# Designing an antibody against benzoylsuccinyl-CoA thiolase

Target, benzoylsuccinyl-CoA thiolase from Actinomycetota: MGEPMKQTPVLEGAFVSDPEPALVGSRCRSCETVAFPAGFTCPNPRCAHKDVVATPLSRIGRLASWTTVHFPPPPPFVAPDPFVPITVVEVEFVSEGIQVVGPLAGGSVDQLRMGMAMETVVEPYYSDDSGEVIGWKFRPAGGDAHE

Starting antibody Fv, numbered sequentially along each chain: VH: QVQLVQSGAEVKKPGSSVKVSCKASGGSISDSSVSWVRQAPGQGLEWMGWIFARNGRTNYAQKFQGRVIITADESSNTAYMELNSLKSEDTAVYYCAKDLATKLGGGETQSPNALDIWGQGTMVTVSS VL: DIVLTQTPLSLPVSLGDQASISCRSSQSLVLGGGMTYLHWYLQKPGQSPKLLIYKVSNRASGVPDRFSGSGSGTDFTLKISRVEAEDLGVYFCSQEWLEGRITFGAGTKLELK

This is the structural model for those sequences.
């Protein structure tokens, strides 16, 4: 028994863990449009010289909305049996101009308020005999997004 | 057919600066980024930084941050690399390189993010 | 910074041999959506580098089909099915993942025995 479980990202290339967890999107070097997940081309229809590179997103964003999912998500997602409801949050990354959805990590639904600071973490979504699937989640950063 | 033509070889003293030019012909300096790459004698390739000429944005390798300045002039279709506070270990051939942007129609272009077009190189020798 | 480790550093061959060059990355090079910006260059003596293979497996214009690239994640391979005299030189792999920042492998010298 002693072998560590293999870890596989839920979406390869979508995040890094070092030096600190961050999402990885794309930025167009021409028009500065940011996308997540990273795109192969610039999504801005007004951009004439499309030239995208990968870029880490800010580690902290603002809570924009949330909902609690009471049904297991469809495949390929694997839910526990019996299913436990999952809170999903939408986080606005103001400087990048995008919103990203992910599971709530830490805290309780009762603590959530519009505009609070949410930081990016990378944690297991689930595990099975073949290993762990890790992905991004958002957790309260201990105060307002201003911090 | 796009070509990059660089300025001629230079001999410099330690502590001085060098500015190498890279002129594009048959295409635009502005439709993709331009990178600068150097190669010391008998050594491998070392990326120094890129510039996107239309907006002047740059990104430099950490090793050269604070010593390198990359600029571009759209009107002359030329990029420049300036390296300051030269040392003997800066003796190298300096290349500019860019990708050939693919036209998408309607005047749009798409960068393939590979260095397809290289200048001929500029030997910079730093000796006392 | 992402480190690319090439093996071997020197590859002596006879003309007509198959040659295989490895490039290993210190971390995964997969961009979201599955694209990988891993490229191969050949530098002949006294010349500028020339792009051979881009995005793992795509041959650049004018590159013969005896050159092929493969790999994923962290492990990549360039193969030459039948080495010709014009193939001699130094081969570099490169990556350009975050912020368009480029790193190169140390190079593999393909030379006659």
């Amino acid at each position: 028994m002693g072998e560590p479980m293999k870890q596989t990202p839920v979406l390869e290339g979508a995040f890094v863990s070092d030096p600190e967890p961050a999402l990885v999107g794309s930025r167009c070097r021409s028009c500065e449009t940011v996308a997540f997940p990273a795109g192969f081309t610039c999504p801005n229809p007004r951009c004439a010289h499309k030239d995208v590179v990968a870029t880490p997103l800010s580690r902290i964003g603002r809570l924009a909305s949330w909902t609690t999912v009471h049904f297991p998500p469809p495949p390929p997602f694997v839910a526990p049996d019996p299913f436990v409801p999952i809170t999903v949050v939408e986080v606005e990354f103001v400087s990048e101009g995008i919103q990203v959805v992910g599971p709530l990590a830490g805290g309780s639904v009762d603590q959530l308020r519009m505009g609070m600071a949410m930081e990016t973490v990378v944690e297991p979504y689930y595990s099975d005999d073949s290993g762990e699937v890790i992905g991004w989640k958002f957790r309260p950063a201990g105060g307002d997004a201003h911090e | 057919q796009v070509q990059l033509v660089q300025s001629g070889a230079e001999v410099k003293k330690p502590g001085s600066s060098v500015k190498v030019s890279c002129k594009a012909s048959g295409g635009s300096i502005s439709d993709s980024s331009v990178s600068w790459v150097r190669q010391a004698p008998g050594q491998g390739l070392e990326w120094m930084g890129w510039i996107f000429a239309r907006n002047g944005r740059t990104n430099y390798a950490q090793k050269f941050q604070g010593r390198v300045i990359i600029t571009a002039d759209e009107s002359s279709n030329t990029a420049y690399m300036e390296l300051n506070s030269l040392k003997s270990e800066d003796t190298a051939v300096y290349y500019c390189a860019k990708d050939l942007a693919t036209k998408l129609g309607g005047g749009e272009t798409q960068s393939p993010n590979a260095l397809d077009i290289w200048g001929q190189g500029t030997m910079v020798t730093v000796s006392s | 910074d992402i480190v690319l480790t090439q093996t071997p550093l020197s590859l002596p061959v006879s003309l007509g041999d198959q040659a295989s060059i490895s490039c290993r990355s210190s971390q995964s090079l997969v961009l979201g959506g599955g694209m990988t910006y891993l490229h191969w260059y050949l530098q002949k003596p006294g010349q500028s580098p020339k792009l051979l293979i881009y995005k793992v497996s795509n041959r650049a214009s004018g590159v013969p089909d005896r050159f092929s690239g493969s790999g994923s994640g962290t492990d990549f391979t360039l193969k030459i099915s039948r080495v010709e005299a014009e193939d001699l030189g130094v081969y570099f792999c490169s990556q350009e993942w975050l912020e368009g920042r480029i790193t190169f492998g140390a190079g593999t010298k393909l030379e006659l025995k």

All structures and outcomes here are computed by a prediction model, and none is measured in a laboratory.

## Heavy CDR3 and light CDR1

Q: What happens with heavy Gln110Glu, light Gly32Tyr and light Tyr37Phe?

A: The variant ranks about level with the baseline, the starting design, which stays. Light Tyr32 packs against target Leu11, Pro37 and Ala38, but heavy Glu110 loses the hydrogen bond to target Thr41, and heavy Thr109 and Ser111 lose bonds too. Gains and losses may cancel.

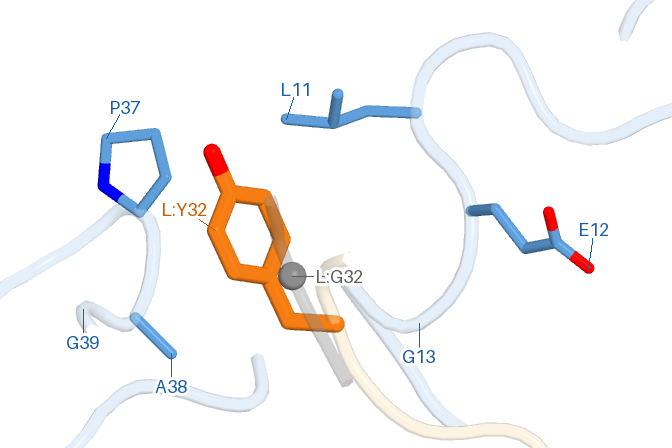
Light Gly32Tyr near target Leu11, Pro37 and Ala38, with the old residue gray, the new one orange and the target blue. Only one of the repeated predictions is pictured each time, with dashes for its possible hydrogen bonds; the text counts only contacts that most of the models share.

Q: How do heavy Thr109Tyr, heavy Gln110Tyr and light Gly33Val fare?

A: They score below the baseline. Heavy position 109 keeps its backbone bonds, but the tyrosines trade hydrogen bonds to target His49 and Thr41 for packing on His49 and Phe40. This edge may prefer smaller polar groups, though light Val33 could also contribute.

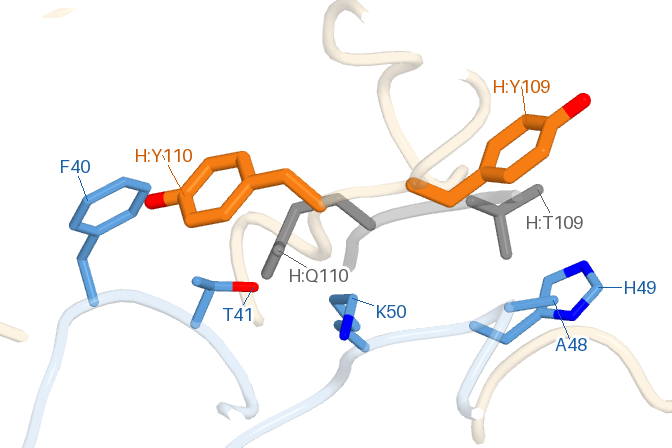
Heavy Thr109Tyr and Gln110Tyr beside target Phe40, Thr41 and His49.

Q: What about heavy Arg54Lys, heavy Ser111Tyr and light Gly32Phe?

A: This is a poorer predicted binder. Light Phe32 adds packing on target Ala38 through Phe40, but heavy positions 109 and 111 lose their backbone bonds to target Ala48 and Lys50. A ring at 111 may prevent the close approach that backbone pairing needs.

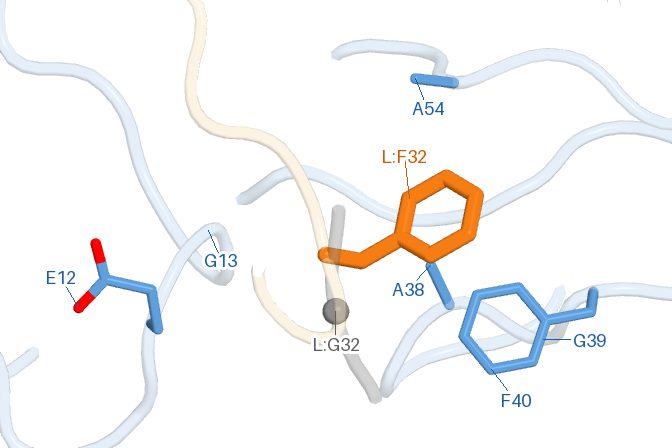
Light Gly32Phe with target Ala38, Gly39, Phe40 and Ala54.

## The heavy chain around target Arg29

Q: What follows from heavy Phe52Trp with light Ser28Thr?

A: The ranking barely moves, and the baseline stays. The larger heavy-chain ring still covers target Arg29, Ser30 and Asp51 and also reaches His49, while light Thr28 drops the hydrogen bond to target Glu12. Both seem tolerated here.

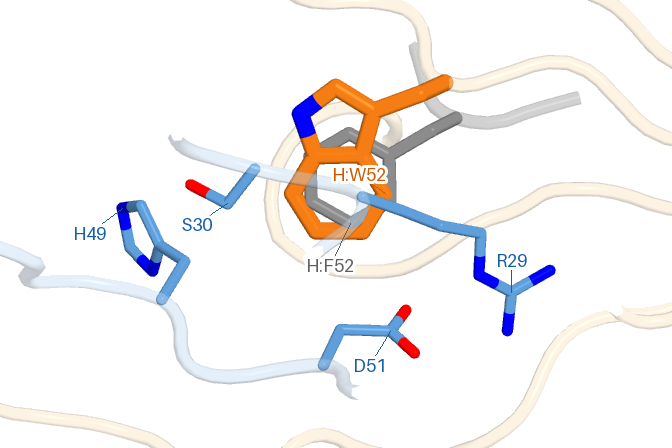
Heavy Phe52Trp against target Arg29, Ser30, His49 and Asp51.

Q: How does the model judge heavy Ser33Asn, heavy Glu108Arg and light Gly33Arg?

A: The variant ranks far lower and cannot be placed reliably on the target. Heavy Ser33 hydrogen-bonds to target Arg29 in the baseline, and heavy Glu108 lies near target Lys50. Crowding the first site or reversing the charge at the second could be responsible.

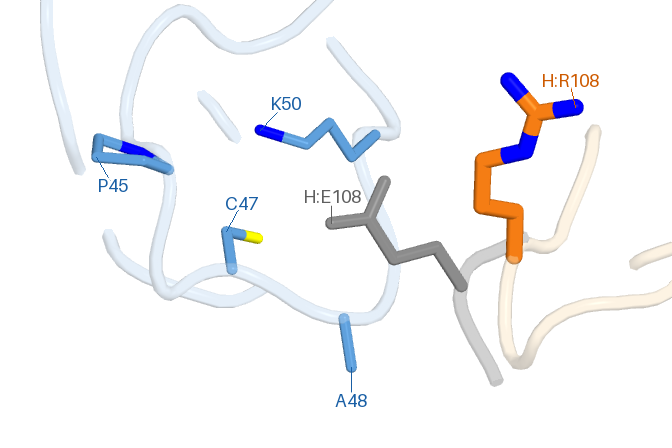
Heavy Glu108Arg near target Pro45, Cys47, Ala48 and Lys50.

Q: And heavy Ser33Arg with light Tyr37Val?

A: By the model, this pair is far less likely to bind, and no dependable complex emerges. Arginine would put bulk and positive charge where heavy Ser33 meets target Arg29, a plausible conflict. Light Tyr37 has no lasting contact in this baseline, but might support its loop.

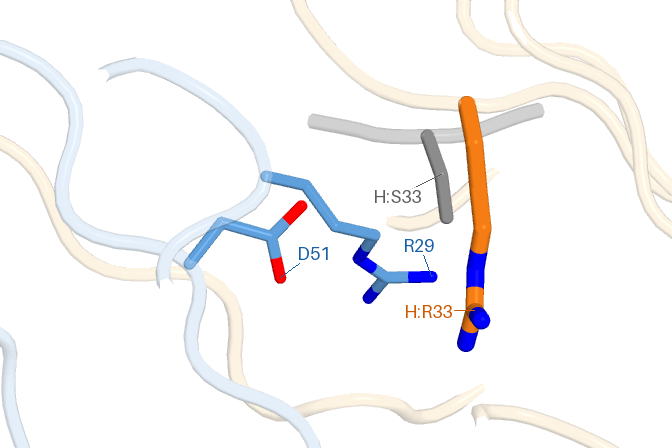
Heavy Ser33Arg beside target Arg29 and Asp51.

Q: What do heavy Arg54Asn and Asn55Pro do together?

A: They rank higher and become the baseline. Their own hydrogen bonds, to target His49 and the Arg29 backbone, disappear. However, heavy Asp99 gains a salt bridge to target Arg29, the heavy Ser30 backbone bonds to target His49, and heavy Arg57 no longer sits close to the like-charged target Arg27. Proline's rigidity and the removal of a positive charge may help CDR2 settle.

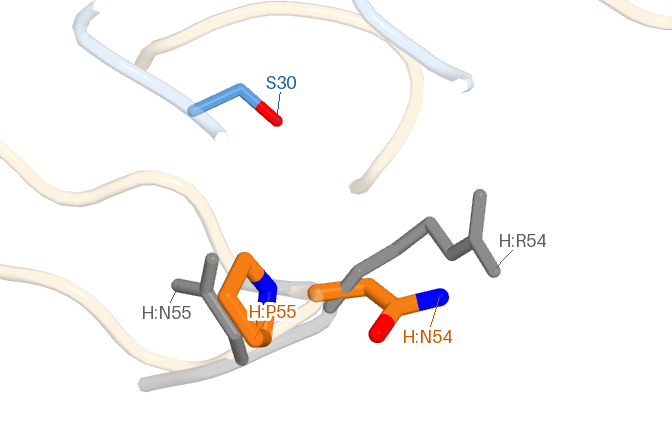
Heavy Arg54Asn and Asn55Pro near target Ser30, with the old binder laid onto the new pose.

## The charged contacts

Q: Where do heavy Arg57Phe, light Gly34His and light Gly100Phe leave the design?

A: It scores far below the new baseline, with no trustworthy placement. Phenylalanine cannot replace the salt bridge from heavy Arg57 to target Glu32. Replacing two light-chain glycines with rings may also strain their loops.

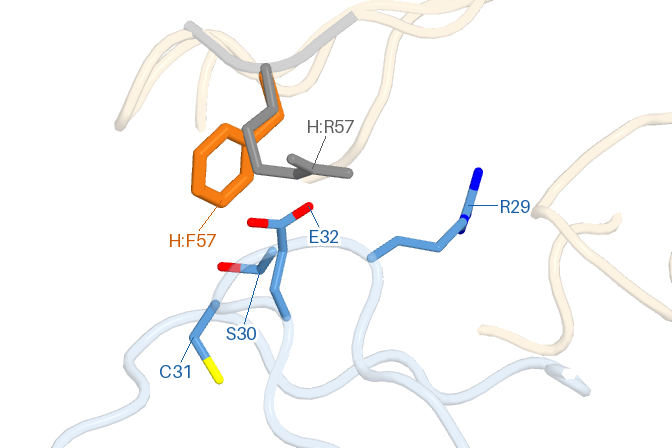
Heavy Arg57Phe near target Arg29, Ser30 and Glu32, with the variant laid onto the earlier design's pose.

Q: What is the effect of heavy Phe52Asn, light Ser28His and light Glu99His?

A: The result is a much poorer predicted binder whose position is uncertain. It gives up the heavy-chain ring over target Arg29 and the light-chain acid that now pairs with target Arg27 and bonds to Thr55. Either loss could matter.

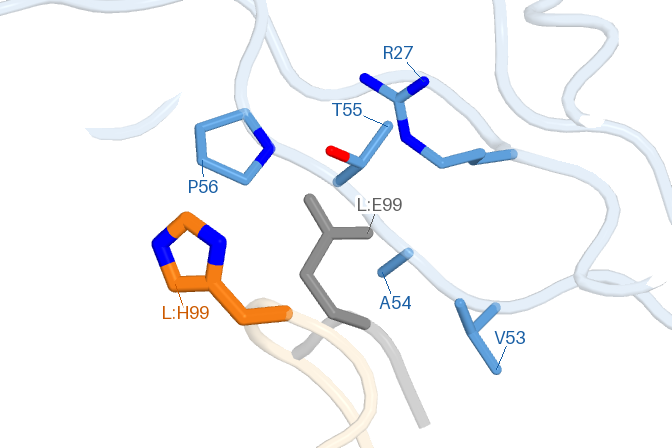
Light Glu99His beside target Arg27, Ala54, Thr55 and Pro56.

Q: How about heavy Pro55Leu, Asp99Phe and Glu108Trp?

A: These rank far lower, and the model finds no convincing fit. In the baseline, heavy Asp99 and Glu108 form salt bridges with target Arg29 and Lys50. Aromatic replacements cannot balance those charges, and leucine removes the proline's constraint as well.

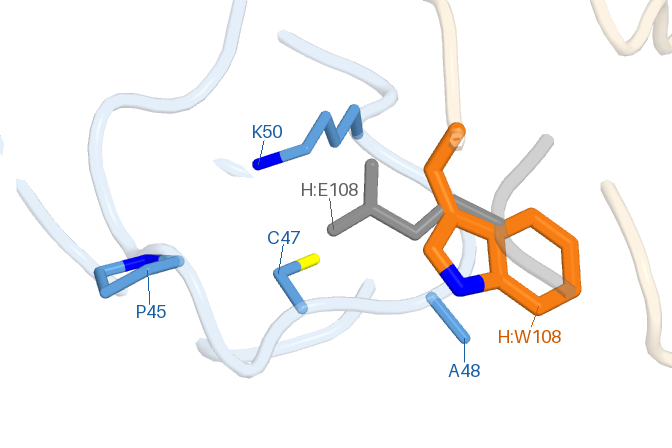
Heavy Glu108Trp near target Cys47, Ala48 and Lys50.

## The aromatic contacts

Q: What comes of heavy Ser33Trp with heavy Trp50Leu?

A: The pair scores far below the baseline. Heavy Trp33 packs on target Arg29 and Val53, but the serine's hydrogen bond is gone, and heavy Leu50 loses steady contact with Arg29. Heavy Arg57 again lies near target Arg27. Moving the ring apparently cannot substitute for the original hydroxyl and ring together.

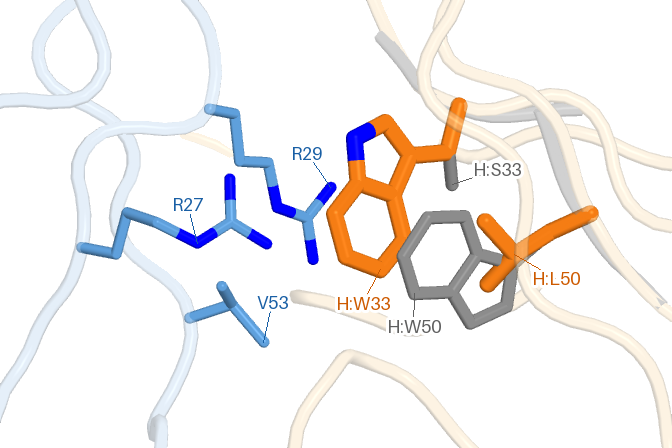
Heavy Ser33Trp and Trp50Leu with target Arg27, Arg29 and Val53, the old binder laid onto the new pose.

Q: How do heavy Phe52Leu, light Ser28His and light Gly32Lys compare?

A: Binding is predicted to be much less likely. The antibody shifts, with light Lys32 reaching target Val52 through Ala54 instead of lying near Leu11 and Ala38. Heavy Leu52 still touches target Arg29, but both it and heavy Ser111 lose their packing on target Asp51. The new contacts may reflect displacement more than a better fit.

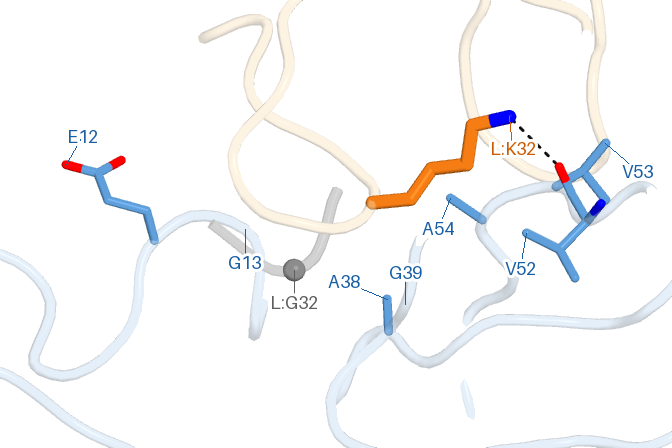
Light Gly32Lys with target Ala38, Val52, Val53 and Ala54.

Q: What happens when heavy Ser111Tyr accompanies light Tyr37Leu?

A: The variant ranks far lower, without a reliable docked structure. In this baseline, heavy Ser111 bonds to target Lys50 and Asp51, while light Tyr37 bonds to the target Val52 backbone and packs on Val53. Tyrosine at 111 again looks too bulky, and leucine has no hydroxyl to offer.

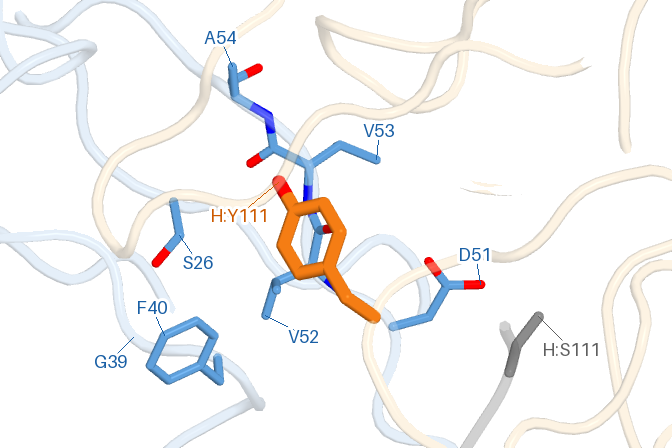
Heavy Ser111Tyr near target Phe40, Asp51 and Val52, with the variant laid onto the earlier design's pose.

Q: What about heavy Phe52Tyr, light Val30Ser and light Tyr37Val?

A: Together they make a far poorer predicted binder. Heavy Tyr52 keeps the ring's contacts, and light Ser30 adds a hydrogen bond to target Glu12. Light Val37, however, no longer holds target Val52 and Val53, and light Leu31 loses packing. Shortening position 37 is a plausible cause, though it is not tested alone.

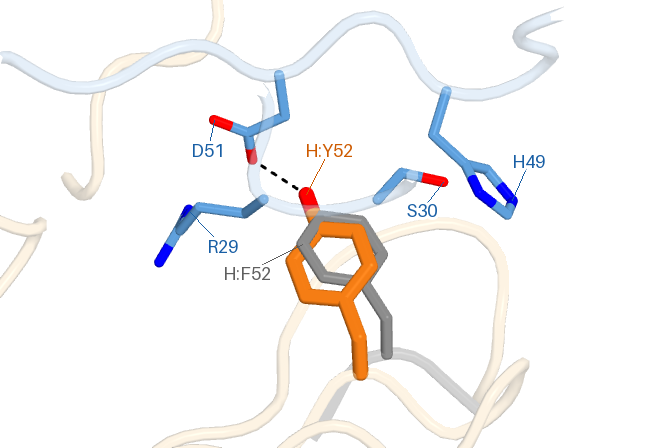
Heavy Phe52Tyr against target Arg29, Ser30, His49 and Asp51.

## Along heavy CDR3 and its neighbouring loops

Q: How do heavy Gly107Ser and light Met35Phe turn out?

A: They score far below the baseline. Light Met35 spans target Phe40 and Val52, whereas phenylalanine packs on Ala38 through Phe40 and leaves Val52. Methionine's flexibility may suit this gap, or heavy CDR3 may need its glycine. The modest contact changes do not fully explain the drop.

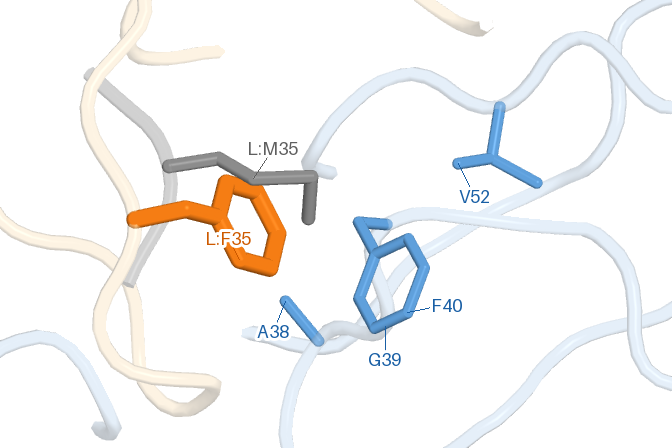
Light Met35Phe among target Ala38, Gly39, Phe40 and Val52.

Q: What does heavy Phe52Trp do alongside heavy Asn113Lys?

A: This combination ranks far lower. Heavy Lys113 forms a salt bridge with target Asp51 but also approaches the positive Arg29, and heavy Trp52 loses touch with target Ser30. Because the tryptophan was tolerated earlier, suspicion falls on the lysine, although the baseline has since changed.

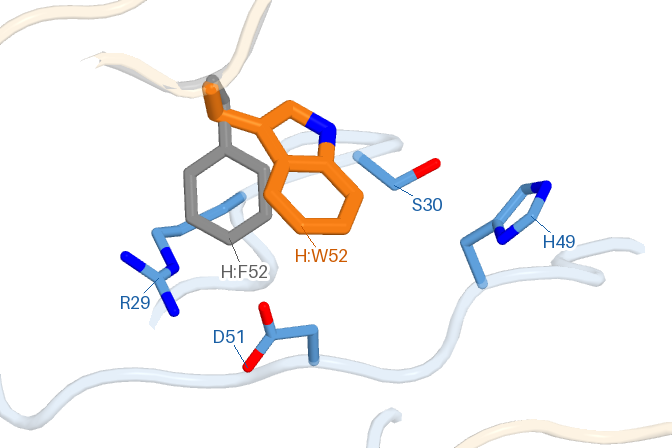
Heavy Phe52Trp near target Arg29, Ser30 and Asp51, with the old binder laid onto the new pose.

Q: What results from heavy Pro112Gln, light Gly32Ser and light Glu96Asp?

A: The variant scores above the baseline and replaces it. Light Ser32 packs on target Leu11 and hydrogen-bonds to the Ala38 backbone, where glycine only brushed the surface. Light Gly33 gains a backbone bond to Ala38 too. A small hydroxyl seems to suit this spot, but heavy Gln112 and light Asp96, with little or no target contact, could help through loop shape.

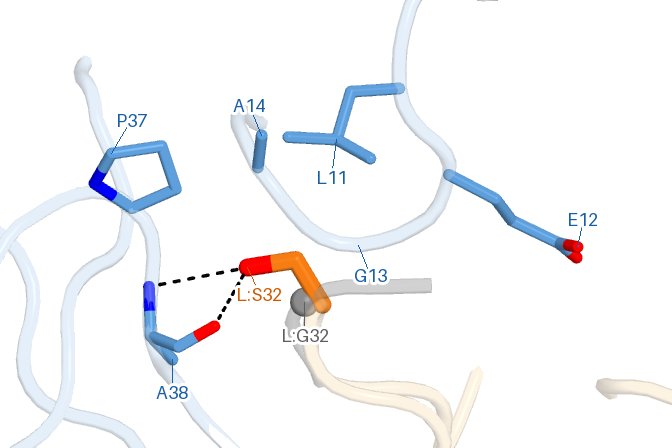
Light Gly32Ser beside target Leu11, Pro37 and Ala38.

## The complete interface

The best design carries heavy Arg54Asn, Asn55Pro and Pro112Gln with light Gly32Ser and Glu96Asp. It ranks far higher than the start, and its interface is predicted with confidence.

Final sequence: VH: QVQLVQSGAEVKKPGSSVKVSCKASGGSISDSSVSWVRQAPGQGLEWMGWIFANPGRTNYAQKFQGRVIITADESSNTAYMELNSLKSEDTAVYYCAKDLATKLGGGETQSQNALDIWGQGTMVTVSS VL: DIVLTQTPLSLPVSLGDQASISCRSSQSLVLSGGMTYLHWYLQKPGQSPKLLIYKVSNRASGVPDRFSGSGSGTDFTLKISRVEAEDLGVYFCSQDWLEGRITFGAGTKLELK

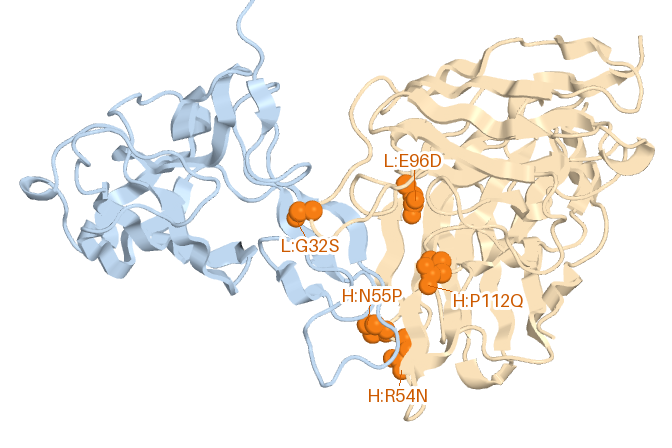
The final complex, with the target pale blue, the binder pale orange and side chains that differ from the start as orange spheres.

The predictions favor surrounding target Arg29 with a small hydroxyl at heavy 33, aromatic rings at heavy 50 and 52, and an acid at heavy 99. Nearby, heavy Arg57 pairs with target Glu32, and light Glu99 with target Arg27. Heavy Asn54 and Pro55 appear to help indirectly.

Along target Ala48 through Asp51, they favor backbone pairing by heavy Thr109 and Ser111, with neutral polar side chains at heavy 110 and 113. On the light chain, Ser32 and Gly33 bond to the target Ala38 backbone, flexible Met35 spans target Phe40 and Val52, and Tyr37 supplies both a ring and a hydroxyl. Light Trp97 through Glu99 line target Ala54 through Pro56.

The predictions argue against enlarging heavy 33 or 111, adding positive charge beside target Arg29, removing salt bridges, or replacing light Tyr37 with an aliphatic residue. Extra packing seldom seems to repay lost polar contacts. Since every variant combines mutations, these preferences remain inferences.